# Mutations at a nanobody interface with a DUF493 protein

The nanobody covers a surface of the DUF493 domain-containing protein from an Anaerolineaceae bacterium where a helix lies beside strands rich in hydrophobic side chains, with polar and charged loops at the edge. All structures and binding effects described here are predicted by computation, not measured.

Target sequence: MDEQSQPQLEFPLLFPLRIIGEEAEDFEEFVLEIVRRHVPDLLSENVVSRLSREQRYRSISVEFIAQNRAQVDNLCQELSQHKRIKMLL

Starting nanobody (VHH) sequence: EVQLVESGGGLVQAGGSLRLSCAASGRTFSTAIFGWFRQAPGKERTFVARIYPGFFPPYYADSVKGRFTISRDNAKNTVYLQMNSLKPEDTAIYYCAATVLLDDGDLEEYWGQGTQVTVSS

Here is the predicted structure of the unmutated complex.
């Protein structure tokens, strides 16, 4: 396997994404504004928000039907440019 | 705990290539986010590239996009930065960093000691 290869995914597929950053009052709204630009039909029941045990970090979990690789890549790139976002899983 | 050791730096002429390596030890490598950062003399450390576990594509600073490639080899616990078409402005100490998600939802960051890259005109 080429060590630079990306996994091959068949679209459309249900794509789980977990977005983690430092806890702030507006963090969830900040994250979801970005996500909805790429997933305008994101349902509220597909969003789960949780604090870390020490309450320093907030995790926003979303699930959506990803239509193609470009949608996932573009969302990840937009999220990755923000210093407030510490981890994507 | 994760320990990171960079290697592969050196002197290279503009237009040349180098491959940096970051050997990781400690925790499971496959679940960490790794990144490369650089610090030019008298300047702040700046982001270069990041690689996520799993499906997500790598992310690059605009200044290196198309010239640098970050990759990981989970079998060797090593992260690489392939640097092509090097320019004098790429001269810096290059640092490897890892971010690990703990069971309680907290994050830990780890940094290597750095490796010098010098690009002569």
């Amino acid at each position: 396997m080429d060590e630079q290869s990306q996994p091959q995914l068949e679209f459309p597929l249900l794509f789980p994404l977990r977005i983690i950053g430092e806890e702030a009052e507006d963090f969830e709204e900040f994250v979801l504004e970005i996500v909805r630009r790429h997933v305008p039909d994101l349902l509220s029941e597909n969003v789960v928000s949780r604090l870390s045990r020490e309450q320093r970090y907030r995790s926003i979990s979303v699930e959506f039907i990803a239509q193609n690789r470009a949608q996932v890549d573009n969302l990840c790139q937009e999220l990755s440019q923000h210093k407030r976002i510490k981890m994507l899983l | 705990e994760v320990q990171l050791v960079e290697s592969g730096g050196g002197l290279v002429q503009a237009g040349g290539s180098l491959r940096l390596s970051c050997a990781a030890s400690g925790r499971t490598f496959s679940t960490a986010i790794f990144g490369w950062f650089r610090q030019a003399p008298g300047k702040e450390r700046t982001f270069v590239a990041r690689i996520y576990p799993g499906f997500f594509p790598p992310y690059y600073a605009d200044s290196v996009k198309g010239r640098f490639t970050i990759s990981r080899d989970n079998a060797k616990n090593t992260v690489y930065l392939q640097m092509n078409s090097l320019k004098p402005e790429d001269t810096a100490i290059y640092y490897c960093a890892a971010t690990v998600l703990l069971d309680d939802g907290d994050l830990e960051e780890y940094w290597g000691q750095g490796t010098q890259v010098t690009v002569s005109s």

Residues are numbered sequentially along each chain, not by an antibody scheme. At the start, the binder's CDR2 lies against the target helix from Arg69 to Gln81 and the neighboring strands. CDR1 touches target Met87, and CDR3 reaches from target Ile20 to the loop around Arg53. Each trial makes one mutation in the parent, the best design so far, and is compared with it.

## CDR3 on the target loop and strands

Trial 1 makes D106N. Binder Asp106 hydrogen-bonds to target Ser52, rests against Glu54 and Tyr57, and forms a salt bridge with Arg56. Predicted affinity is about the same, and the parent stays. Asn106 keeps the Ser52 bond and the Tyr57 contact but loses the other two, which suggests that the charge pair adds little net benefit.

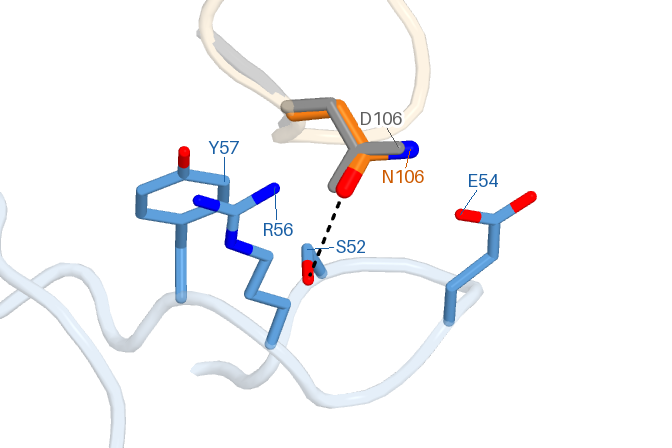
D106N beside target Ser52, Glu54, Arg56 and Tyr57, with the old side chain gray, the new one orange and target residues blue. The close-ups each come from a single predicted structure, whose polar contacts are dashed; the text follows the consensus of the predictions, so the two can differ.

In trial 2, L107M replaces a leucine nestled among target Ile20, Tyr57, Lys86 and Met87. The mutant is predicted to bind more weakly and is dropped. Met107 touches the same residues, so the contacts do not explain the loss. A branched leucine may fill this site at less cost in flexibility than methionine.

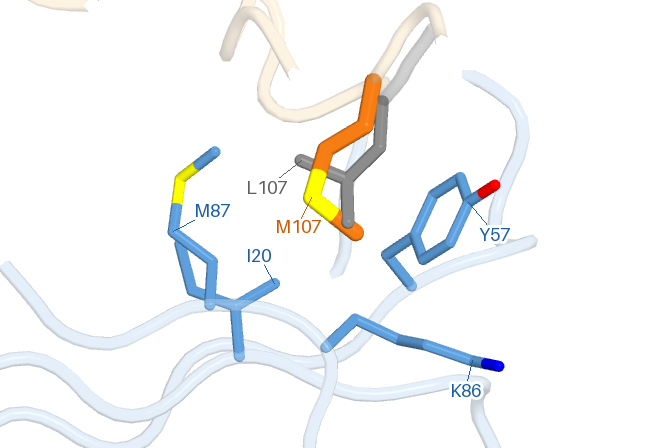
L107M among target Ile20, Tyr57, Lys86 and Met87.

## CDR2 between the helix and strands

Trial 3 introduces F56L, where the binder's phenylalanine contacts target Phe15, Leu17, Cys76 and Leu89. Predicted affinity is much higher, and the mutant becomes the parent. Leu56 retains Phe15, Leu17 and Leu89 and exchanges Cys76 on the helix for Leu88 on a strand. The smaller aliphatic side chain probably fits this hydrophobic patch better than a rigid ring.

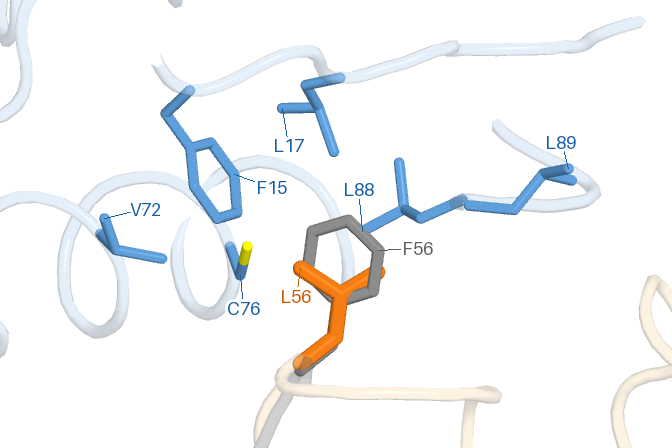
F56L with target Phe15, Leu17, Val72, Cys76, Leu88 and Leu89.

Trial 4, Y52F, removes the hydroxyl from a tyrosine that hydrogen-bonds to target Ser80 and leans on Leu88. The design ranks far lower and is not kept. Phe52 still meets Leu88 but cannot bond to Ser80. Because only the hydroxyl differs, that hydrogen bond appears to matter greatly.

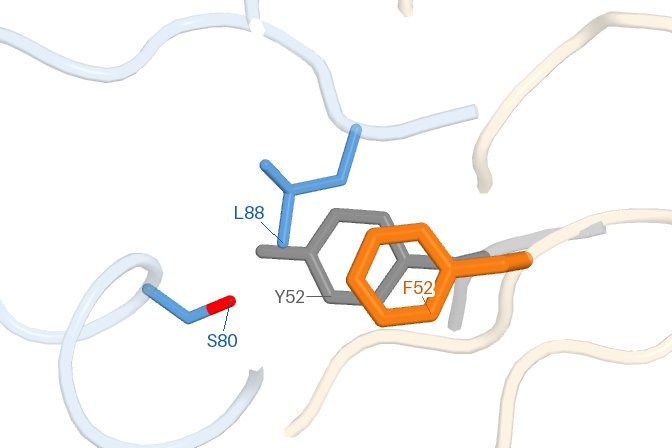
Y52F beside target Ser80 and Leu88.

In trial 5, L56V shortens the binder side chain that touches target Phe15, Leu17, Leu88 and Leu89. Predicted affinity is lower, so leucine stays. Val56 contacts target Cys76 and Leu88, and its backbone hydrogen-bonds to Gln6. Valine seems too short to reach Phe15, Leu17 and Leu89, and the new contacts apparently do not compensate.

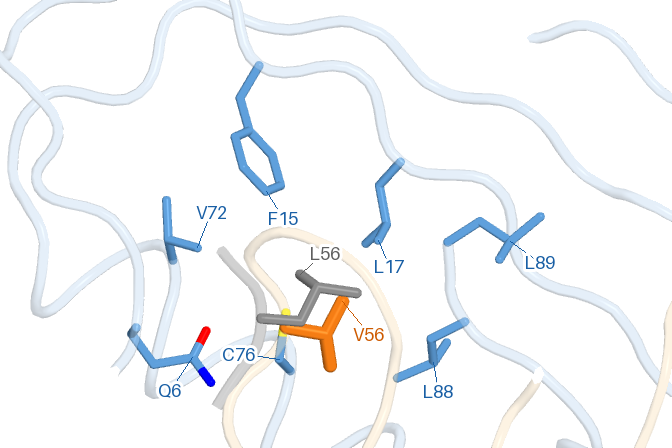
L56V with target Gln6, Phe15, Leu17, Val72, Cys76, Leu88 and Leu89.

## CDR1 and CDR3 near the strands

Trial 6 makes I33A in CDR1, where the isoleucine rests on target Met87. The mutant is predicted to bind more tightly and becomes the parent, now carrying I33A+F56L. Ala33 still touches Met87, while binder Leu101 no longer does. No added contact explains the gain, although a smaller side chain may relieve crowding around the methionine.

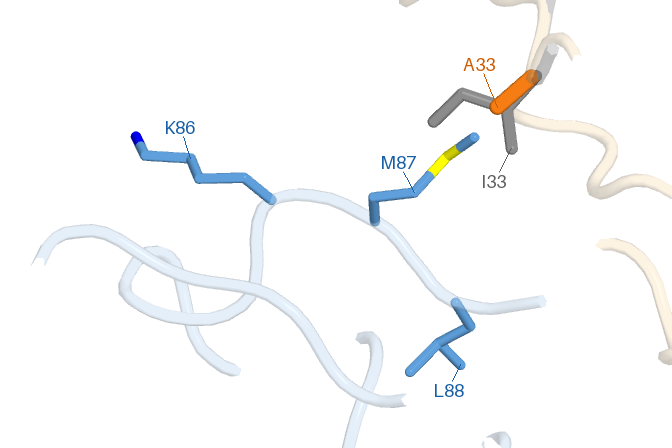
I33A beside target Lys86, Met87 and Leu88.

Trial 7, L102G, removes a CDR3 side chain that has no lasting contact with the target. The design ranks about level with the parent, which is retained. Gly102 makes no lasting contact either, consistent with a position that contributes little to the interface.

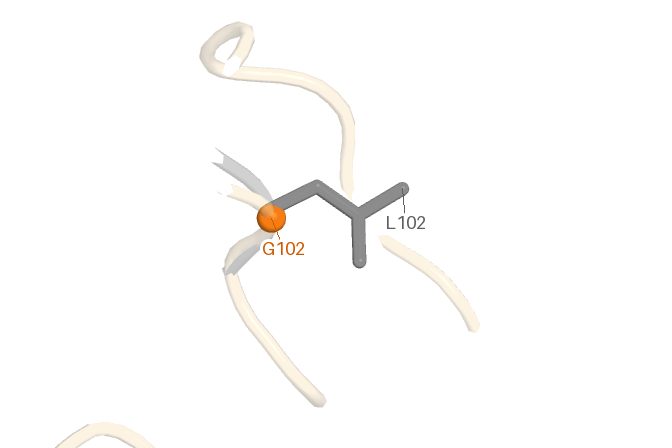
L102G, with no target residue near enough to be drawn.

## CDR2 along the helix and adjoining strands

In trial 8, P58T replaces a binder proline that does not consistently touch the target. Predicted affinity is much lower, and the mutation is discarded. Thr58 only grazes target Gln77, and binder Tyr52 gains a contact with target Met87. These small changes do not account for the loss. Proline restricts the backbone, so it may hold CDR2 in a shape that positions its neighbors.

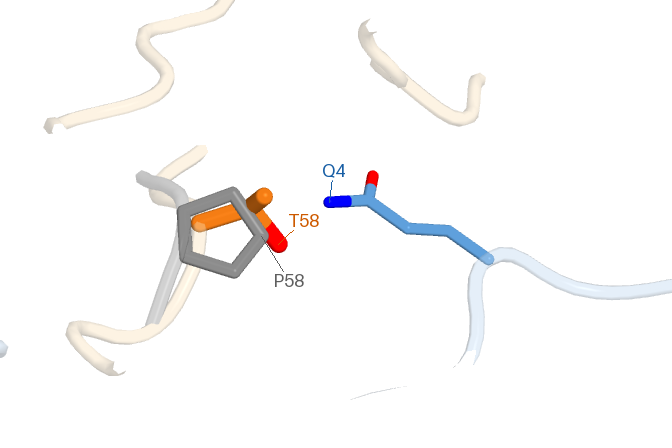
P58T with target Gln4.

Trial 9 makes Y52K, exchanging the tyrosine on target Ser80 and Leu88 for a flexible, charged residue. The mutant is predicted to bind far more weakly and is set aside. Lys52 reaches Leu88 but makes no bond to Ser80. Binder Phe55 gains contact with target Phe15 while losing its backbone hydrogen bond to Arg69, and binder Asp106 leaves target Tyr57. The missing Ser80 bond is again a likely cause, perhaps compounded by a charge near hydrophobic residues.

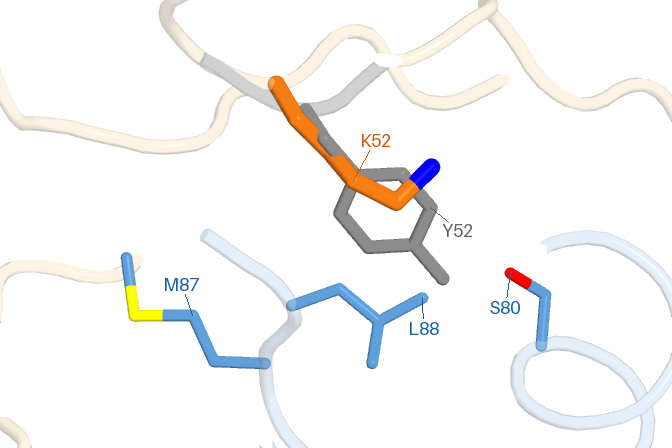
Y52K beside target Ser80, Met87 and Leu88.

Trial 10 introduces F55K. In the current parent, Phe55 touches target Pro7 and hydrogen-bonds through its backbone to Arg69. Predicted affinity is essentially unchanged, and the parent stands. Lys55 keeps the backbone bond without the Pro7 contact, and binder Asp106 loses its salt bridge to target Arg56. A bond made by the backbone can survive a change of side chain, which may explain the tolerance.

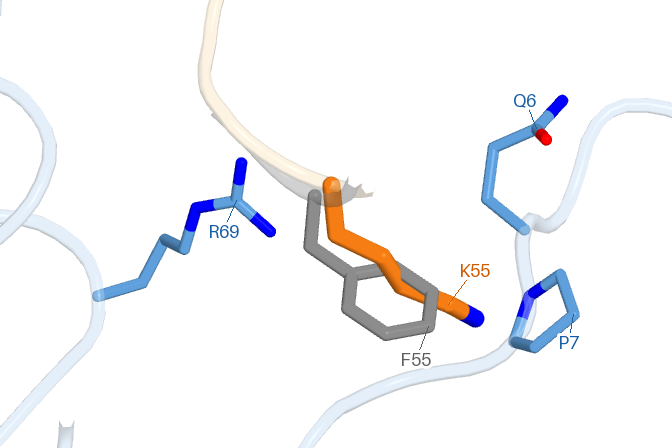
F55K near target Gln6, Pro7 and Arg69.

In trial 11, Y59F takes the hydroxyl off a tyrosine lying against target Gln77, Ser80 and Gln81. The mutant ranks about the same and is not adopted. Phe59 stays on Ser80 and Gln81 but gives up Gln77. This tyrosine makes no hydrogen bond to the target, so its ring probably supplies most of its contribution.

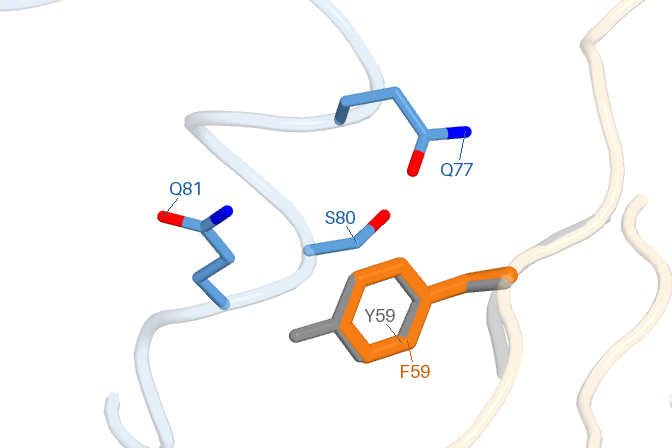
Y59F against target Gln77, Ser80 and Gln81.

Trial 12, Y59R, replaces that same ring on target Gln77, Ser80 and Gln81 with a long, positively charged side chain. Predicted affinity is lower, and tyrosine remains. Arg59 contacts Ser80 and Gln81 and hydrogen-bonds to the Ser80 backbone, but binder Tyr52 loses its own bond to Ser80. The new bond seems a poor trade for the ring and the existing bond.

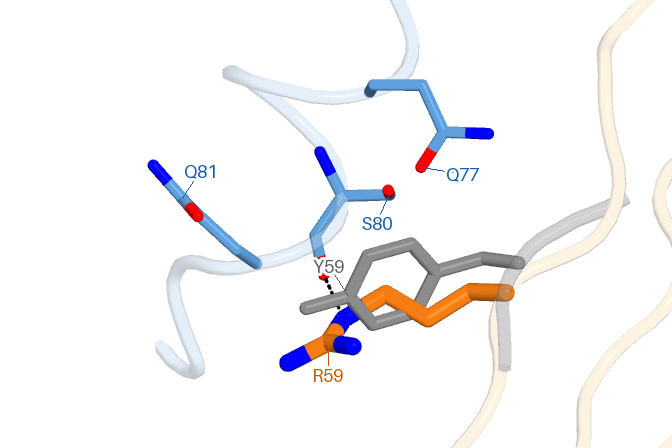
Y59R against target Gln77, Ser80 and Gln81.

Trial 13 makes Y52T, putting a short hydroxyl-bearing residue in place of the tyrosine that engages target Ser80 and Leu88. The design ranks far lower and is dropped. Thr52 only brushes Leu88, makes no Ser80 bond, and the nanobody shifts on the target. Binder Phe47, Arg50 and Tyr59 gain contacts with target Gln81, Ser80 and Cys76, respectively. Meanwhile, binder Phe55 loses its bond to target Arg69, and binder Pro57 leaves target Asp73 and Cys76. A hydroxyl apparently serves here only with the reach that the ring gives it.

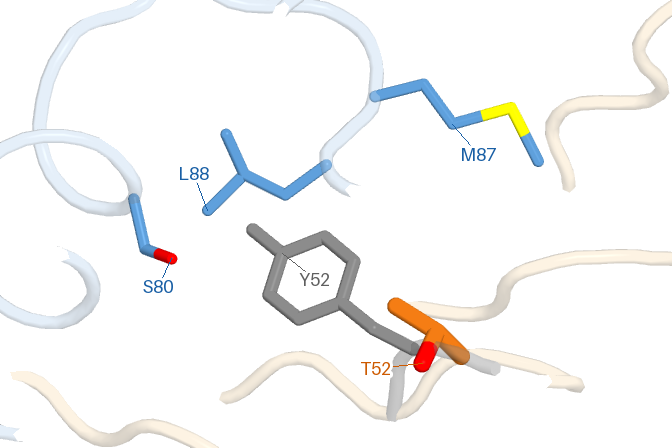
Y52T beside target Ser80, Met87 and Leu88.

In trial 14, L56Y places an aromatic ring where leucine meets target Phe15, Leu17, Leu88 and Leu89. The mutant is predicted to bind much more weakly, so the parent is kept. Tyr56 trades Phe15 for target Cys76 and hydrogen-bonds to the Leu89 backbone. Binder Phe55 loses its bond to target Arg69, and binder Leu101 loses target Leu89. Together with the phenylalanine and valine results, this suggests a site that suits leucine's intermediate size, with a ring too bulky even when it adds a hydrogen bond.

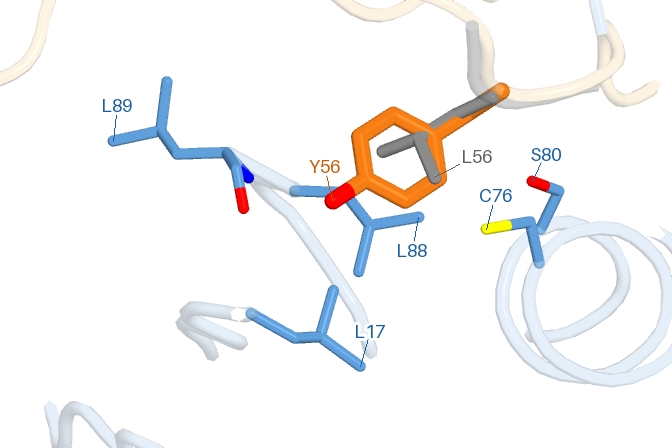
L56Y with target Leu17, Cys76, Ser80, Leu88 and Leu89, the old binder superimposed on the new pose.

Trial 15 introduces P57Q at a binder proline that sits on target Asp73 and Cys76. Predicted affinity is about the same, and the mutation is not carried forward. Gln57 keeps only Asp73, while binder Leu56 picks up Cys76, possibly offsetting the lost contact. Unlike its neighbor Pro58, this proline seems dispensable.

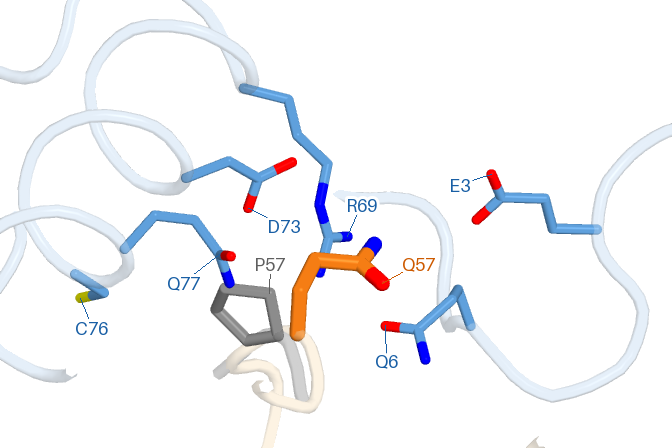
P57Q with target Glu3, Gln6, Arg69, Asp73, Cys76 and Gln77.

## CDR3 and CDR1 across the loop and strands

Trial 16, D104E, lengthens an acidic binder residue that engages target Arg53 through packing, a salt bridge and a backbone-to-backbone hydrogen bond. The design ranks alongside the parent and does not replace it. Glu104 preserves all of these interactions, which probably explains the result. Nearby, binder Asp106 exchanges its salt bridge with target Arg56 for a hydrogen bond to the Glu54 backbone.

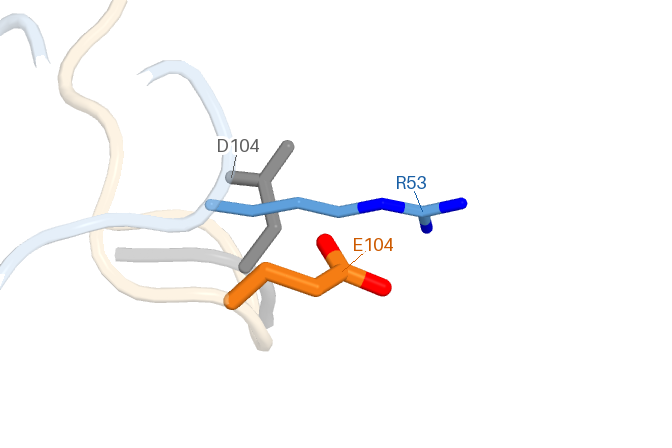
D104E beside target Arg53.

In trial 17, L101Y enlarges a CDR3 residue that contacts target Ile20 and Leu89. The mutant is predicted to bind about as tightly as the parent, which stays. Tyr101 keeps both contacts and adds target Arg18. There appears to be room for a ring here, but little to gain from it.

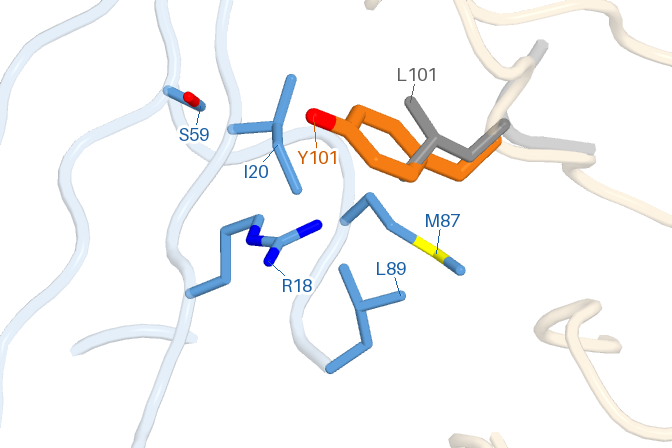
L101Y with target Arg18, Ile20, Ser59, Met87 and Leu89.

Trial 18 makes T31Y in CDR1, where threonine has only glancing contact with target Met87 and Leu89. Predicted affinity hardly changes, and threonine is retained. Tyr31 likewise just skims those residues, suggesting that the added bulk lies mostly outside the interface.

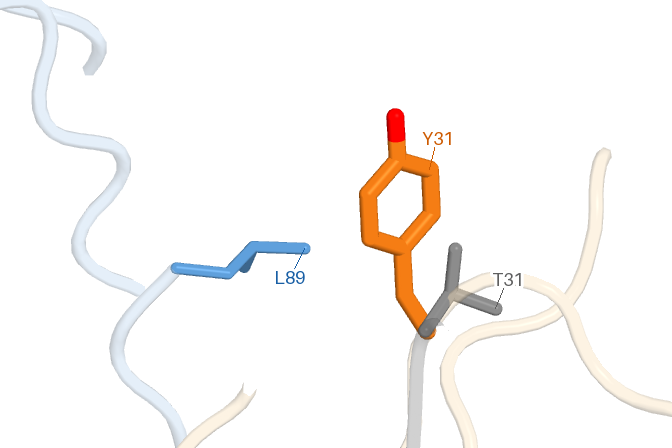
T31Y near target Leu89.

## CDR2 at the middle of the helix

Trial 19, P57M, puts a flexible hydrophobic side chain in place of the proline on target Asp73 and Cys76. The mutant ranks about the same, leaving the parent in place. Met57 touches target Asp73 and Gln77, binder Leu56 takes up target Cys76, and binder Asp106 loses target Tyr57. As with glutamine, the contacts along the helix seem to be redistributed without net benefit.

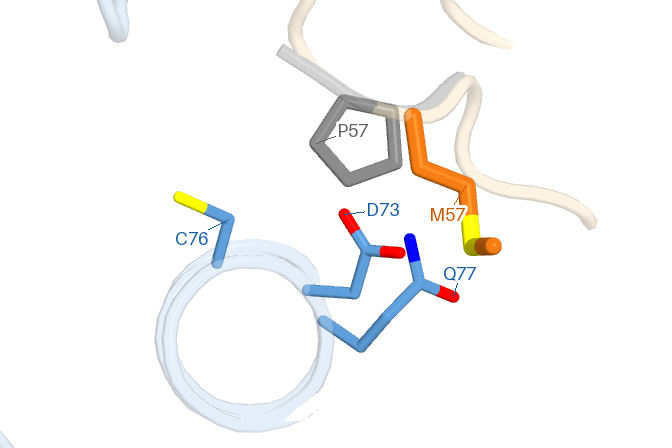
P57M against target Asp73, Cys76 and Gln77.

## The whole interface

The best design is I33A+F56L. Its predicted affinity is much higher than that of the starting nanobody, and its interface is modelled with confidence.

Final sequence: EVQLVESGGGLVQAGGSLRLSCAASGRTFSTAAFGWFRQAPGKERTFVARIYPGFLPPYYADSVKGRFTISRDNAKNTVYLQMNSLKPEDTAIYYCAATVLLDDGDLEEYWGQGTQVTVSS

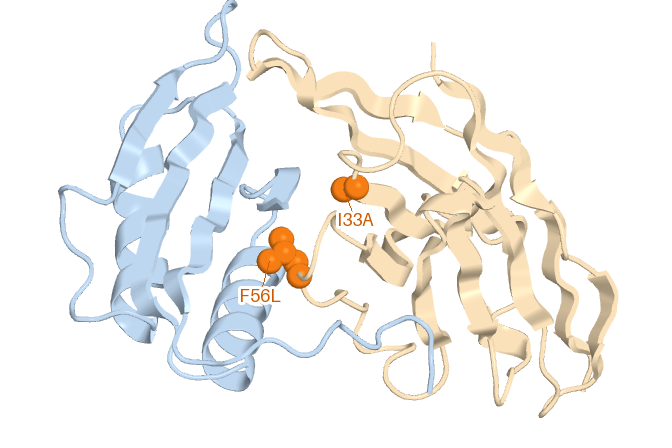
The final complex, with the target pale blue, the binder pale orange and the side chains changed by I33A+F56L as orange spheres.

The predictions place the largest effects in CDR2. They favor leucine at binder position 56, against target Phe15, Leu17, Leu88 and Leu89, and tyrosine at position 52, with its ring on target Leu88 and its hydroxyl reaching Ser80. They also favor proline at position 58, probably for loop shape, and an aromatic ring at position 59 along the helix. Around target Met87, alanine is preferred to isoleucine at binder position 33, and leucine to methionine at position 107.

Binder positions 31, 55, 57, 101, 102, 104 and 106 accept the substitutions tried with little predicted change, and the salt bridge to target Arg56 appears optional. The changes to avoid are replacing binder Tyr52 or Pro58, putting an aromatic ring or the shorter valine at position 56, and placing arginine at position 59. Overall, the predictions favor hydrophobic side chains sized to the strand surface and an intact bond from binder Tyr52 to target Ser80 over new hydrogen bonds gained at their expense.